Substitutions in a nanobody against an aspartyl protease family protein

The nanobody (VHH) covers an exposed strand of the target, the nonpolar side chains on either side of it, and part of a nearby helix. The target is an aspartyl protease family protein from Hyphomicrobiales, and its sequence may represent a single domain. All structures and outcomes are computed, not measured: each effect comes from comparing how a structure prediction model rates two interfaces.

Target sequence: MRIPLQLETRDEGFMRFPMMSVDFGFGSRGYHAKALIDTGADLQALDETLLQNLGCPRTGEMHRVRTVHGEKNFHRYRVIIEFPVIQAASEIEVTGIDLSGRTYQAILGVPLLELGILHLNPRNESYFELFADRVASPPTSSS

Starting nanobody sequence: QVQLVESGGGLVQPGRSLRLSCAASGYTFSLLTMAWYRQAPGKQRELVASINRNGRAIYADSVKGRFTISRDNGKNTVYLQMNSLKPEDTAVYYCNVILNQYWGQGTQVTVSS

Here is the predicted structure of the unmutated complex.
Amino acid sequence: MRIPLQLETRDEGFMRFPMMSVDFGFGSRGYHAKALIDTGADLQALDETLLQNLGCPRTGEMHRVRTVHGEKNFHRYRVIIEFPVIQAASEIEVTGIDLSGRTYQAILGVPLLELGILHLNPRNESYFELFADRVASPPTSSS
Amino acid sequence: QVQLVESGGGLVQPGRSLRLSCAASGYTFSLLTMAWYRQAPGKQRELVASINRNGRAIYADSVKGRFTISRDNGKNTVYLQMNSLKPEDTAVYYCNVILNQYWGQGTQVTVSS
């Protein structure tokens, strides 16, 4: 199953980045969002105001980030993710972060990307192929 | 959080049929895209079939016309009807939600003369 990616400028730069159209929801509420595909991210993250507006429940777990100024803690949430093009949906855990002012509402990182093949071709089509020969990769479940 | 238990595997002769069941728990089952996967010894796990919340199914080419995925949202259950079984269908079969990284024990299907 192939999910199209669009190469789009983020914020004020000229550089284009892979974006995915996804729906996020919980219960009867939904939002058509744009997600940045980020091979350098070790998490899935959504704008926390969006998560709260959808009524997504907190898991009670925290995501902790150490900085030179101390520890920052972010709530984790459960959310329904839906891929409109392939008409497929799952429930995932995400970290609530501040993405206000961004052109995207979510970051989808390595935990998603391990479930398929990322095809980036700035000269042609870009897409994420879910359920490729590596869809069921075992090494990501332990973290 | 959906918990999943596979059942219905066994040893059968080529050309026979089996029906696998996947009992799920969780309040969101009816919204989720459910899938069957299989893994033969020494091979990577592969998608066999998926079914979305509207009942639309997708099949691997190797099983089209022989296997049927279905769901019963009233029972929180997903099925795989496997007809015209071949020795190449021998594998451990797993049920899962798409994108879920945690796997159960699966159910063994062995097709042998």

Residues are numbered sequentially along each chain, not by an antibody scheme. At the outset, the binder's CDR1 and CDR3 lie along the target strand from Gln87 to Glu91, with CDR2 at the Gln87 end. Each candidate is compared with the parent sequence, the best design up to that point, and its substitutions are discarded unless stated otherwise. Substituted residues always belong to the binder.

(1) With Thr28 to Lys and Asn52 to Asp, the candidate scores below the parent sequence. Thr28 packs against target Ile80 and hydrogen bonds to Glu91, whereas Lys rests on target Phe26 and forms no salt bridge with the glutamate. Asp52 lacks the amide NH2 of Asn and loses the hydrogen bond to the backbone of target Gln87. Either loss could explain the decline.

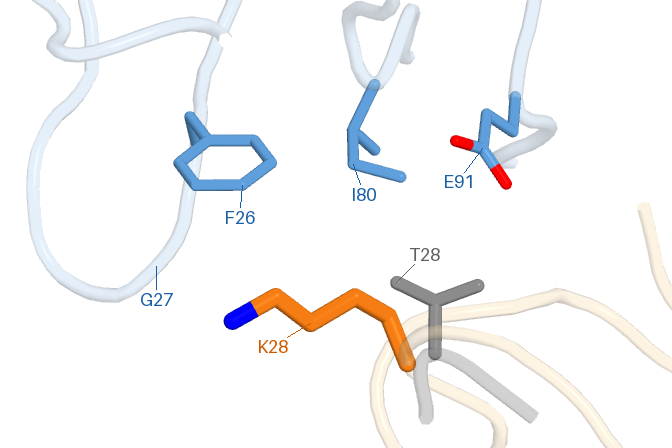
Thr28 to Lys near target Phe26, Gly27, Ile80 and Glu91, with the old side chain gray, the new one orange and target residues blue. Each close-up shows one of several predicted models, with close polar atoms joined by dashes; the discussion ignores those that don't recur across predictions.

(2) The candidate carrying Leu32 to Asn and Ile58 to Tyr is predicted to bind worse. Asn32 stays against target Ser90 and Glu91 and adds a hydrogen bond to the Glu91 backbone, but Tyr58 gives up the contact with target Met1. The pose moves, and binder Ile98 loses its backbone hydrogen bond to target Ser90 and its packing on Phe131. These losses apparently outweigh the new bond.

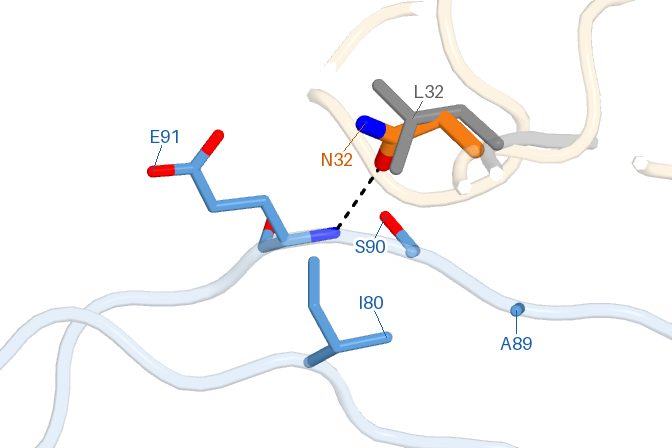
Leu32 to Asn beside target Ile80, Ala89, Ser90 and Glu91.

(3) Thr28 to Asn with Ile98 to Arg is expected to give a much weaker binder. The complex cannot be placed reliably, so the new contacts are unknown. In the parent, Ile98 lies against target Ala88, Ala89 and Phe131, a nonpolar surface that probably suits a long, charged side chain poorly. The bond from Thr28 to target Glu91 may also be at stake.

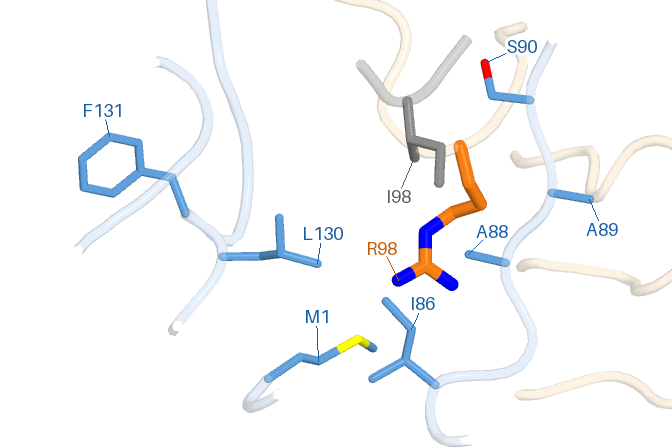
Ile98 to Arg among target Met1, Ile86, Ala88, Ala89, Ser90, Leu130 and Phe131.

(4) Tyr27 to Phe and Leu32 to Tyr together score far below the parent sequence. No dependable binding mode emerges. Tyr27, which packs on target Phe26, loses only a hydroxyl, while position 32 receives a bulky ring where Leu meets target Ser90 and Glu91. Crowding against the strand is the likelier cause, though the pair does not isolate it.

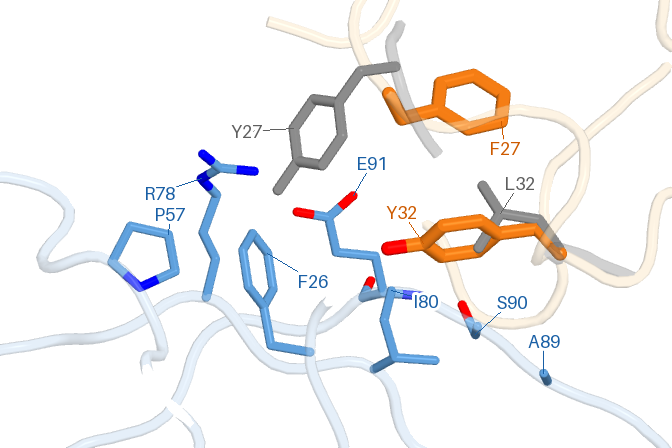
Leu32 to Tyr and Tyr27 to Phe, overlaid on the parent pose, with target Phe26, Pro57, Arg78, Ile80 and Ala89 to Glu91.

(5) Combining Thr33 to Tyr with Gln101 to Tyr gives a candidate predicted to bind far worse. Its placement is uncertain. In the parent, Thr33 packs on target Ala88 and bonds to the Ala89 backbone through both its main chain and its hydroxyl, an arrangement that a large ring is unlikely to preserve. The other substitution removes the amide that bonds to the backbone of target Pro111.

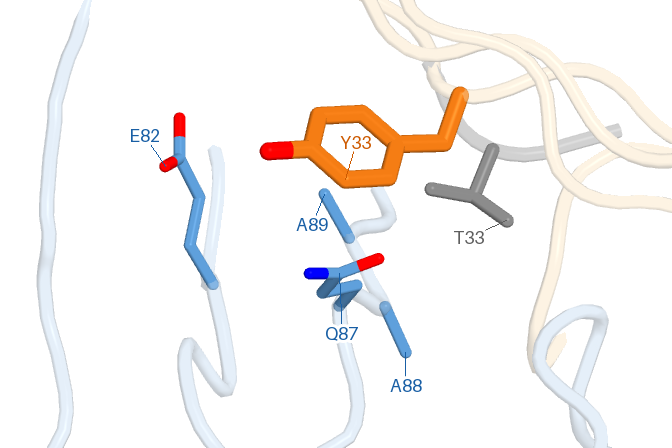
Thr33 to Tyr near target Glu82, Gln87, Ala88 and Ala89.

(6) With Leu32 to Val and Leu99 to Phe, the candidate is expected to be a stronger binder. The smaller Val32 keeps its contacts with target Ser90 and Glu91. Phe99 sits among target Phe83, Ser90, Leu115 and Leu130, exchanging Leu112 for Ile86, and plausibly fills this largely hydrophobic pocket better. As the pose shifts, binder Thr28 gains a backbone hydrogen bond to target Glu91, and binder Leu31 takes over its contact with target Ile80. Contacts with target Met1 and Phe131 are lost at binder Ile58 and Leu47. The gain belongs to the pair, and both substitutions enter the parent sequence.

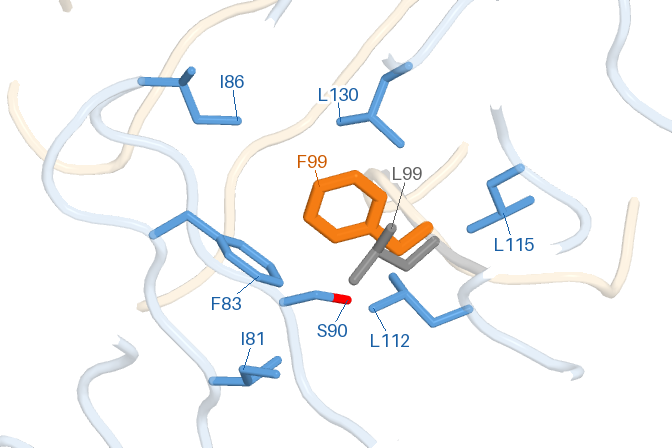
Leu99 to Phe among target Ile81, Phe83, Ile86, Ser90, Leu112, Leu115 and Leu130.

(7) Thr28 to Ile with Ser50 to Thr scores below the new parent. Ile has no hydroxyl, and both the side-chain and backbone hydrogen bonds to target Glu91 disappear. Thr50, where Ser has no lasting contact, only grazes target Met1 and Phe131. The shifted pose adds some CDR3 packing, evidently too little to compensate.

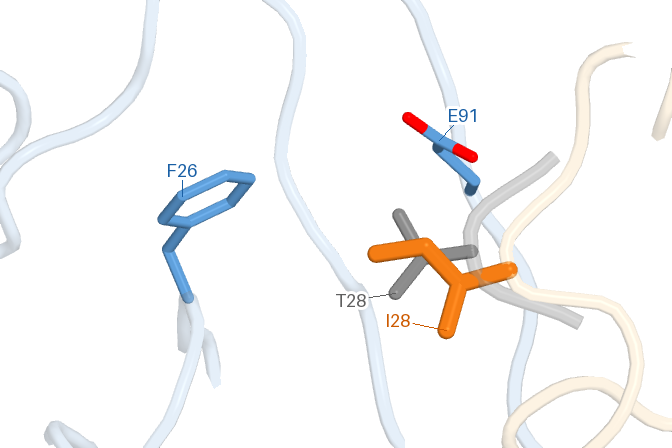
Thr28 to Ile beside target Phe26 and Glu91.

(8) A much weaker binder is expected from Thr33 to Ile and Tyr102 to Phe. The model does not settle on a pose. Tyr102 has no steady contact with the target, so suspicion falls on position 33, where Ile keeps the branching of Thr but lacks the hydroxyl that bonds to target Ala89.

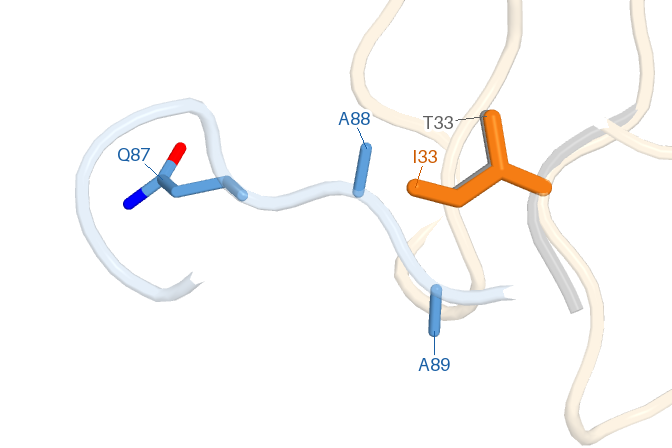
Thr33 to Ile, superimposed on the parent pose, with target Gln87, Ala88 and Ala89.

(9) Leu31 to Ile together with Thr33 to Ile is predicted to bind far worse. Again there is no trustworthy pose. Changing the shape of Leu31 could disturb its packing on target Ile80, but the substitution shared with candidate 8 points to Thr33.

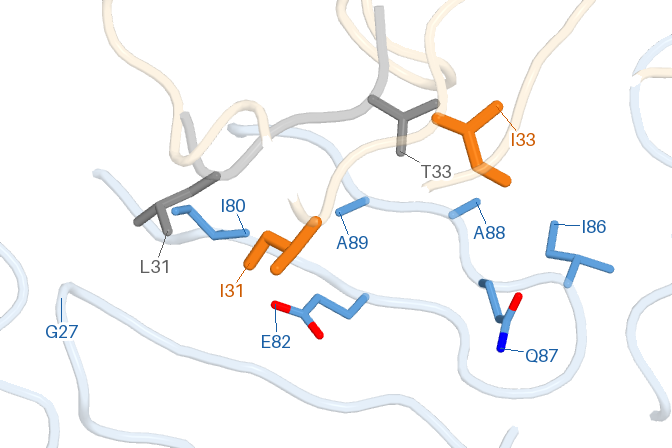
Thr33 to Ile and Leu31 to Ile near target Gly27, Ile80, Glu82 and Ile86 to Ala89.

(10) The candidate with Tyr27 to Lys and Arg56 to Met scores about level with the parent sequence. Tyr27 only brushes target Arg78 and Glu91, and Lys makes no stable contact. Met56 packs on target Gln87 in place of a hydrogen bond. Binder Thr28 trades its backbone bond to target Glu91 for packing on Ile80 and Glu91. Neither original side chain appears essential, and the parent is retained.

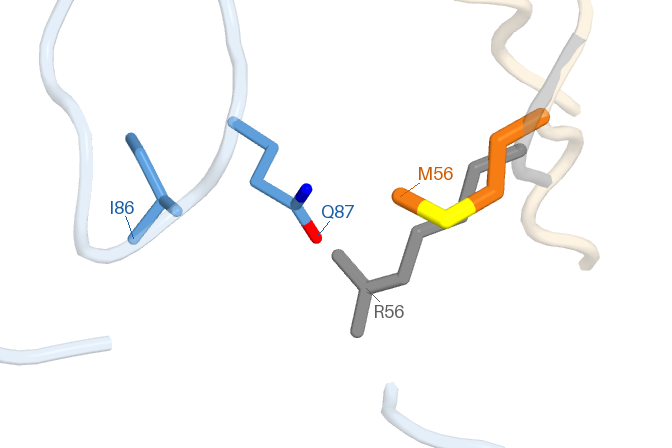
Arg56 to Met beside target Ile86 and Gln87.

(11) Thr33 to Asn and Val97 to Leu put the score far below that of the parent. Asn33 preserves the packing on target Ala88 and the main-chain pairing with Ala89, but not the side-chain bond to Ala89, suggesting that polarity alone cannot replace the geometry of Thr. Leu97 also contacts target Ser90 more loosely than Val does, so both may contribute.

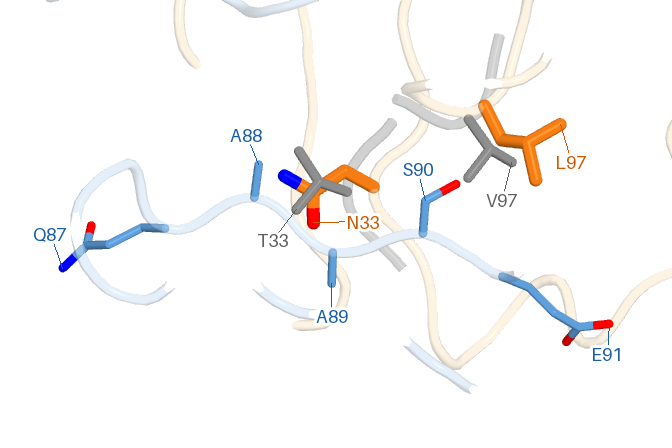
Thr33 to Asn and Val97 to Leu along target Gln87 to Glu91.

(12) Tyr27 to Trp with Asn100 to Asp is predicted to bind better. Trp27, like Tyr, makes only glancing contact with target Arg78 and Glu91, so its own contacts do not explain the gain. Asp100 forms a backbone hydrogen bond to target Arg134, where Asn has no steady partner. The opposite charges may help, although no salt bridge is seen. Binder Leu31 and Ile98 add packing on target Phe26 and Ser90, respectively, and binder Arg53 exchanges a salt bridge with target Glu82 for a bond to the target Gly27 backbone. Both substitutions are carried forward.

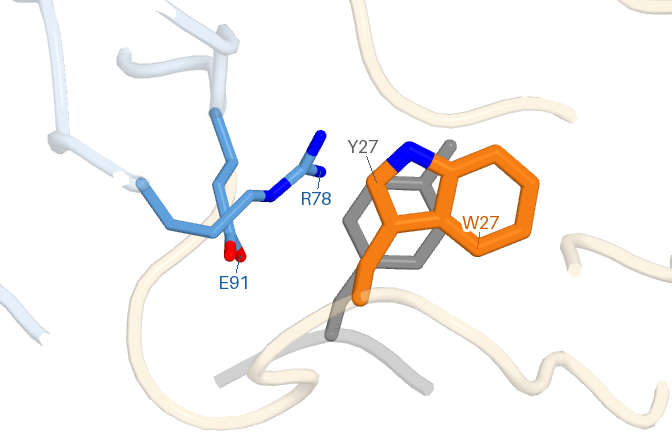
Tyr27 to Trp near target Arg78 and Glu91.

(13) With Thr28 to Arg and Ser50 to Val, a much weaker binder is expected. Arg28 keeps the packing on target Phe26 and the backbone bond to Glu91 but, despite its charge, loses the side-chain bond. Val50 packs on target Phe131, and the pose shifts, taking binder Leu31 off target Phe26 and Gly27. The extra contact with Phe131 seems a poor exchange for the CDR1 interactions.

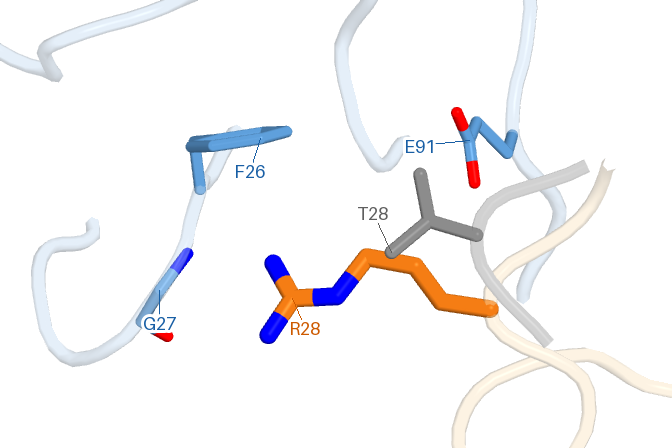
Thr28 to Arg beside target Phe26, Gly27 and Glu91.

(14) The pairing of Thr33 to Leu and Arg53 to Ser scores far below the parent sequence. The predicted placement is unreliable. Leu cannot supply the hydroxyl bond to target Ala89, and Ser is probably too short to reach the target Gly27 backbone as Arg does.

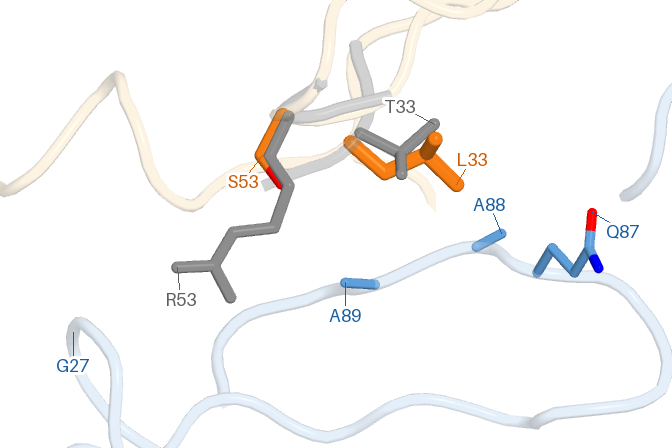
Thr33 to Leu and Arg53 to Ser, laid over the parent pose, with target Gly27, Gln87, Ala88 and Ala89.

(15) The candidate bearing Trp27 to Leu and Leu31 to Phe is predicted to bind worse. Position 27 remains marginal. Phe31 retains target Gly27 and Ile80 but loses Phe26, as does binder Thr28, while binder Ile98 stops packing on target Ala88 and Ser90. Although binder Asn52 gains a bond to the target Gln87 backbone, the rigid ring may fit this patch less well than Leu.

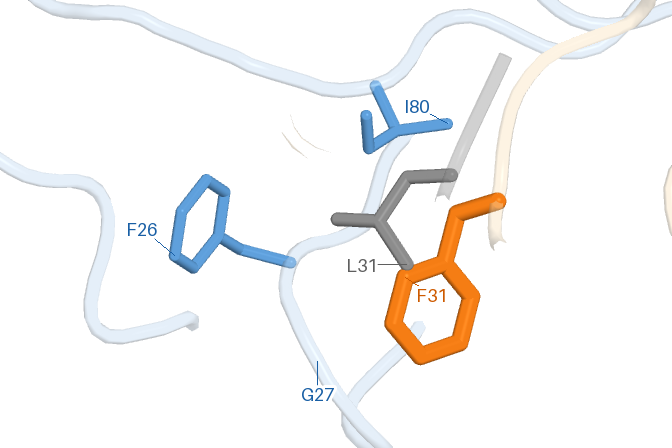
Leu31 to Phe beside target Phe26, Gly27 and Ile80.

(16) Thr33 to Ile with Ser50 to Arg is expected to make a much weaker binder. No convincing pose is obtained. Arg adds bulk and charge where Ser has no regular contact, but the result also matches the earlier candidates lacking the hydroxyl at position 33.

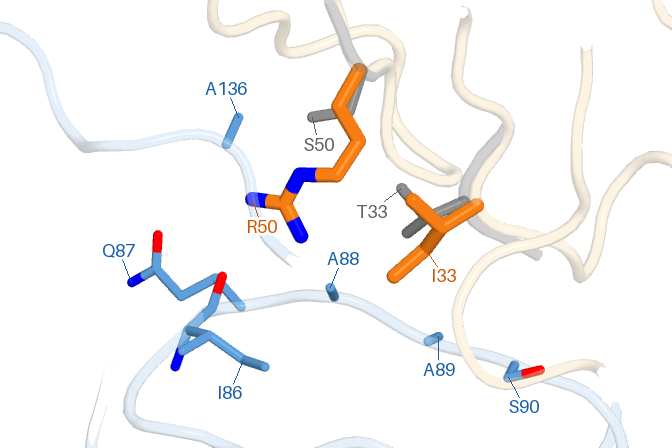
Thr33 to Ile and Ser50 to Arg, overlaid on the parent pose, with target Ile86 to Ser90 and Ala136.

(17) Leu31 to Arg and Ser50 to Arg together are predicted to bind far worse. Arg31 stays on target Ile80, leaves Phe26 and bonds to the backbones of target Gly27 and Arg29, while Arg50 bonds to the target Ile86 backbone. Meanwhile, binder Thr28 loses its backbone bond to target Glu91, Val32 loses its packing there, and Arg53 returns to target Glu82. The new polar contacts seem to come at the expense of the fit along the strand.

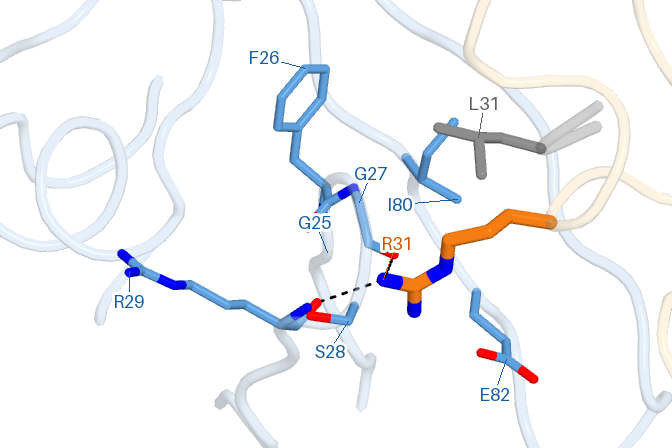
Leu31 to Arg near target Gly25 to Arg29, Ile80 and Glu82.

(18) With Gly26 to Tyr and Phe99 to Trp, the candidate scores far below the parent sequence. Gly26 scarcely reaches target Arg78, whereas Tyr packs on and bonds to target Glu91. That glutamate loses its backbone bond from binder Thr28 and its packing with Val32. Trp99 stays in the pocket but exchanges target Leu130 for Ala89, and binder Ile98 leaves target Ala88. Either an oversized ring at 99 or competition for Glu91 could be responsible.

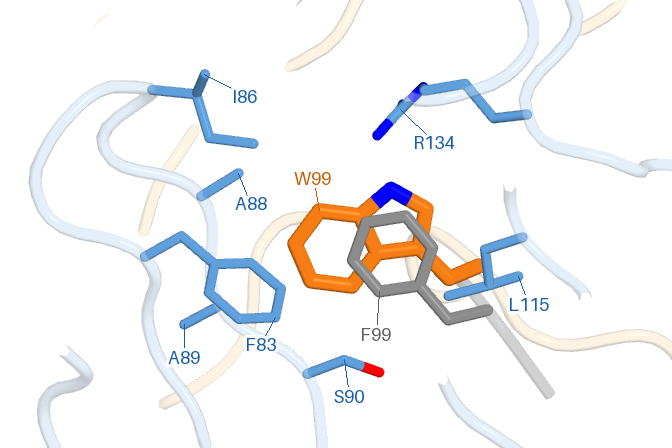
Phe99 to Trp among target Phe83, Ile86, Ala88 to Ser90, Leu115 and Arg134.

The best design is candidate 12, which carries Tyr27 to Trp, Leu32 to Val, Leu99 to Phe and Asn100 to Asp. It is predicted to bind far better than the starting nanobody, and its interface is modelled with confidence.

Final nanobody sequence: QVQLVESGGGLVQPGRSLRLSCAASGWTFSLVTMAWYRQAPGKQRELVASINRNGRAIYADSVKGRFTISRDNGKNTVYLQMNSLKPEDTAVYYCNVIFDQYWGQGTQVTVSS

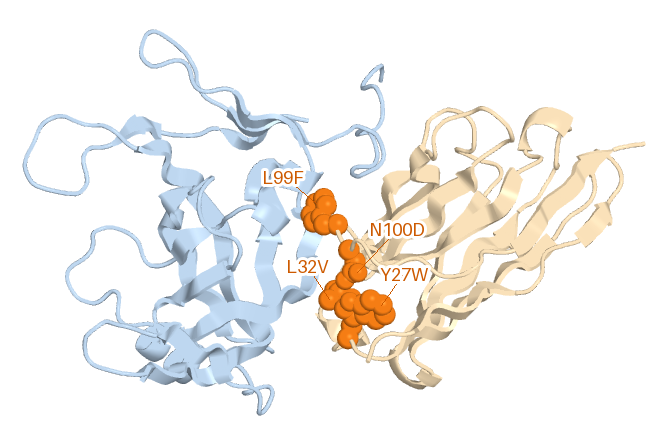
The final complex, with the target pale blue, the binder pale orange and side chains that differ from the start as orange spheres.

The predictions favor a binder that holds closely to the target strand from Ala88 to Glu91, with the caveat that every substitution was tested in a pair. Thr is preferred at binder positions 33 and 28, where its compact side chain and hydroxyl suit the Ala89 backbone and Glu91, respectively. Every candidate that replaces either scores lower. Val32, Val97 and Ile98 provide aliphatic packing along the strand, with the Ile98 backbone bonding to target Ser90.

On the flanks, the predictions favor Phe at binder position 99 for the pocket formed by target Phe83, Ile86, Leu115 and Leu130, and Leu at position 31 against target Phe26, Gly27 and Ile80. Binder Asp100 and Gln101 add polar contacts with target Arg134 and Glu114, while positions 27 and 56 appear more tolerant. Changes to avoid include large or charged residues against the strand, anything bulkier than Ser at position 50, probably Trp at 99, and new hydrogen bonds gained at the cost of those to the strand.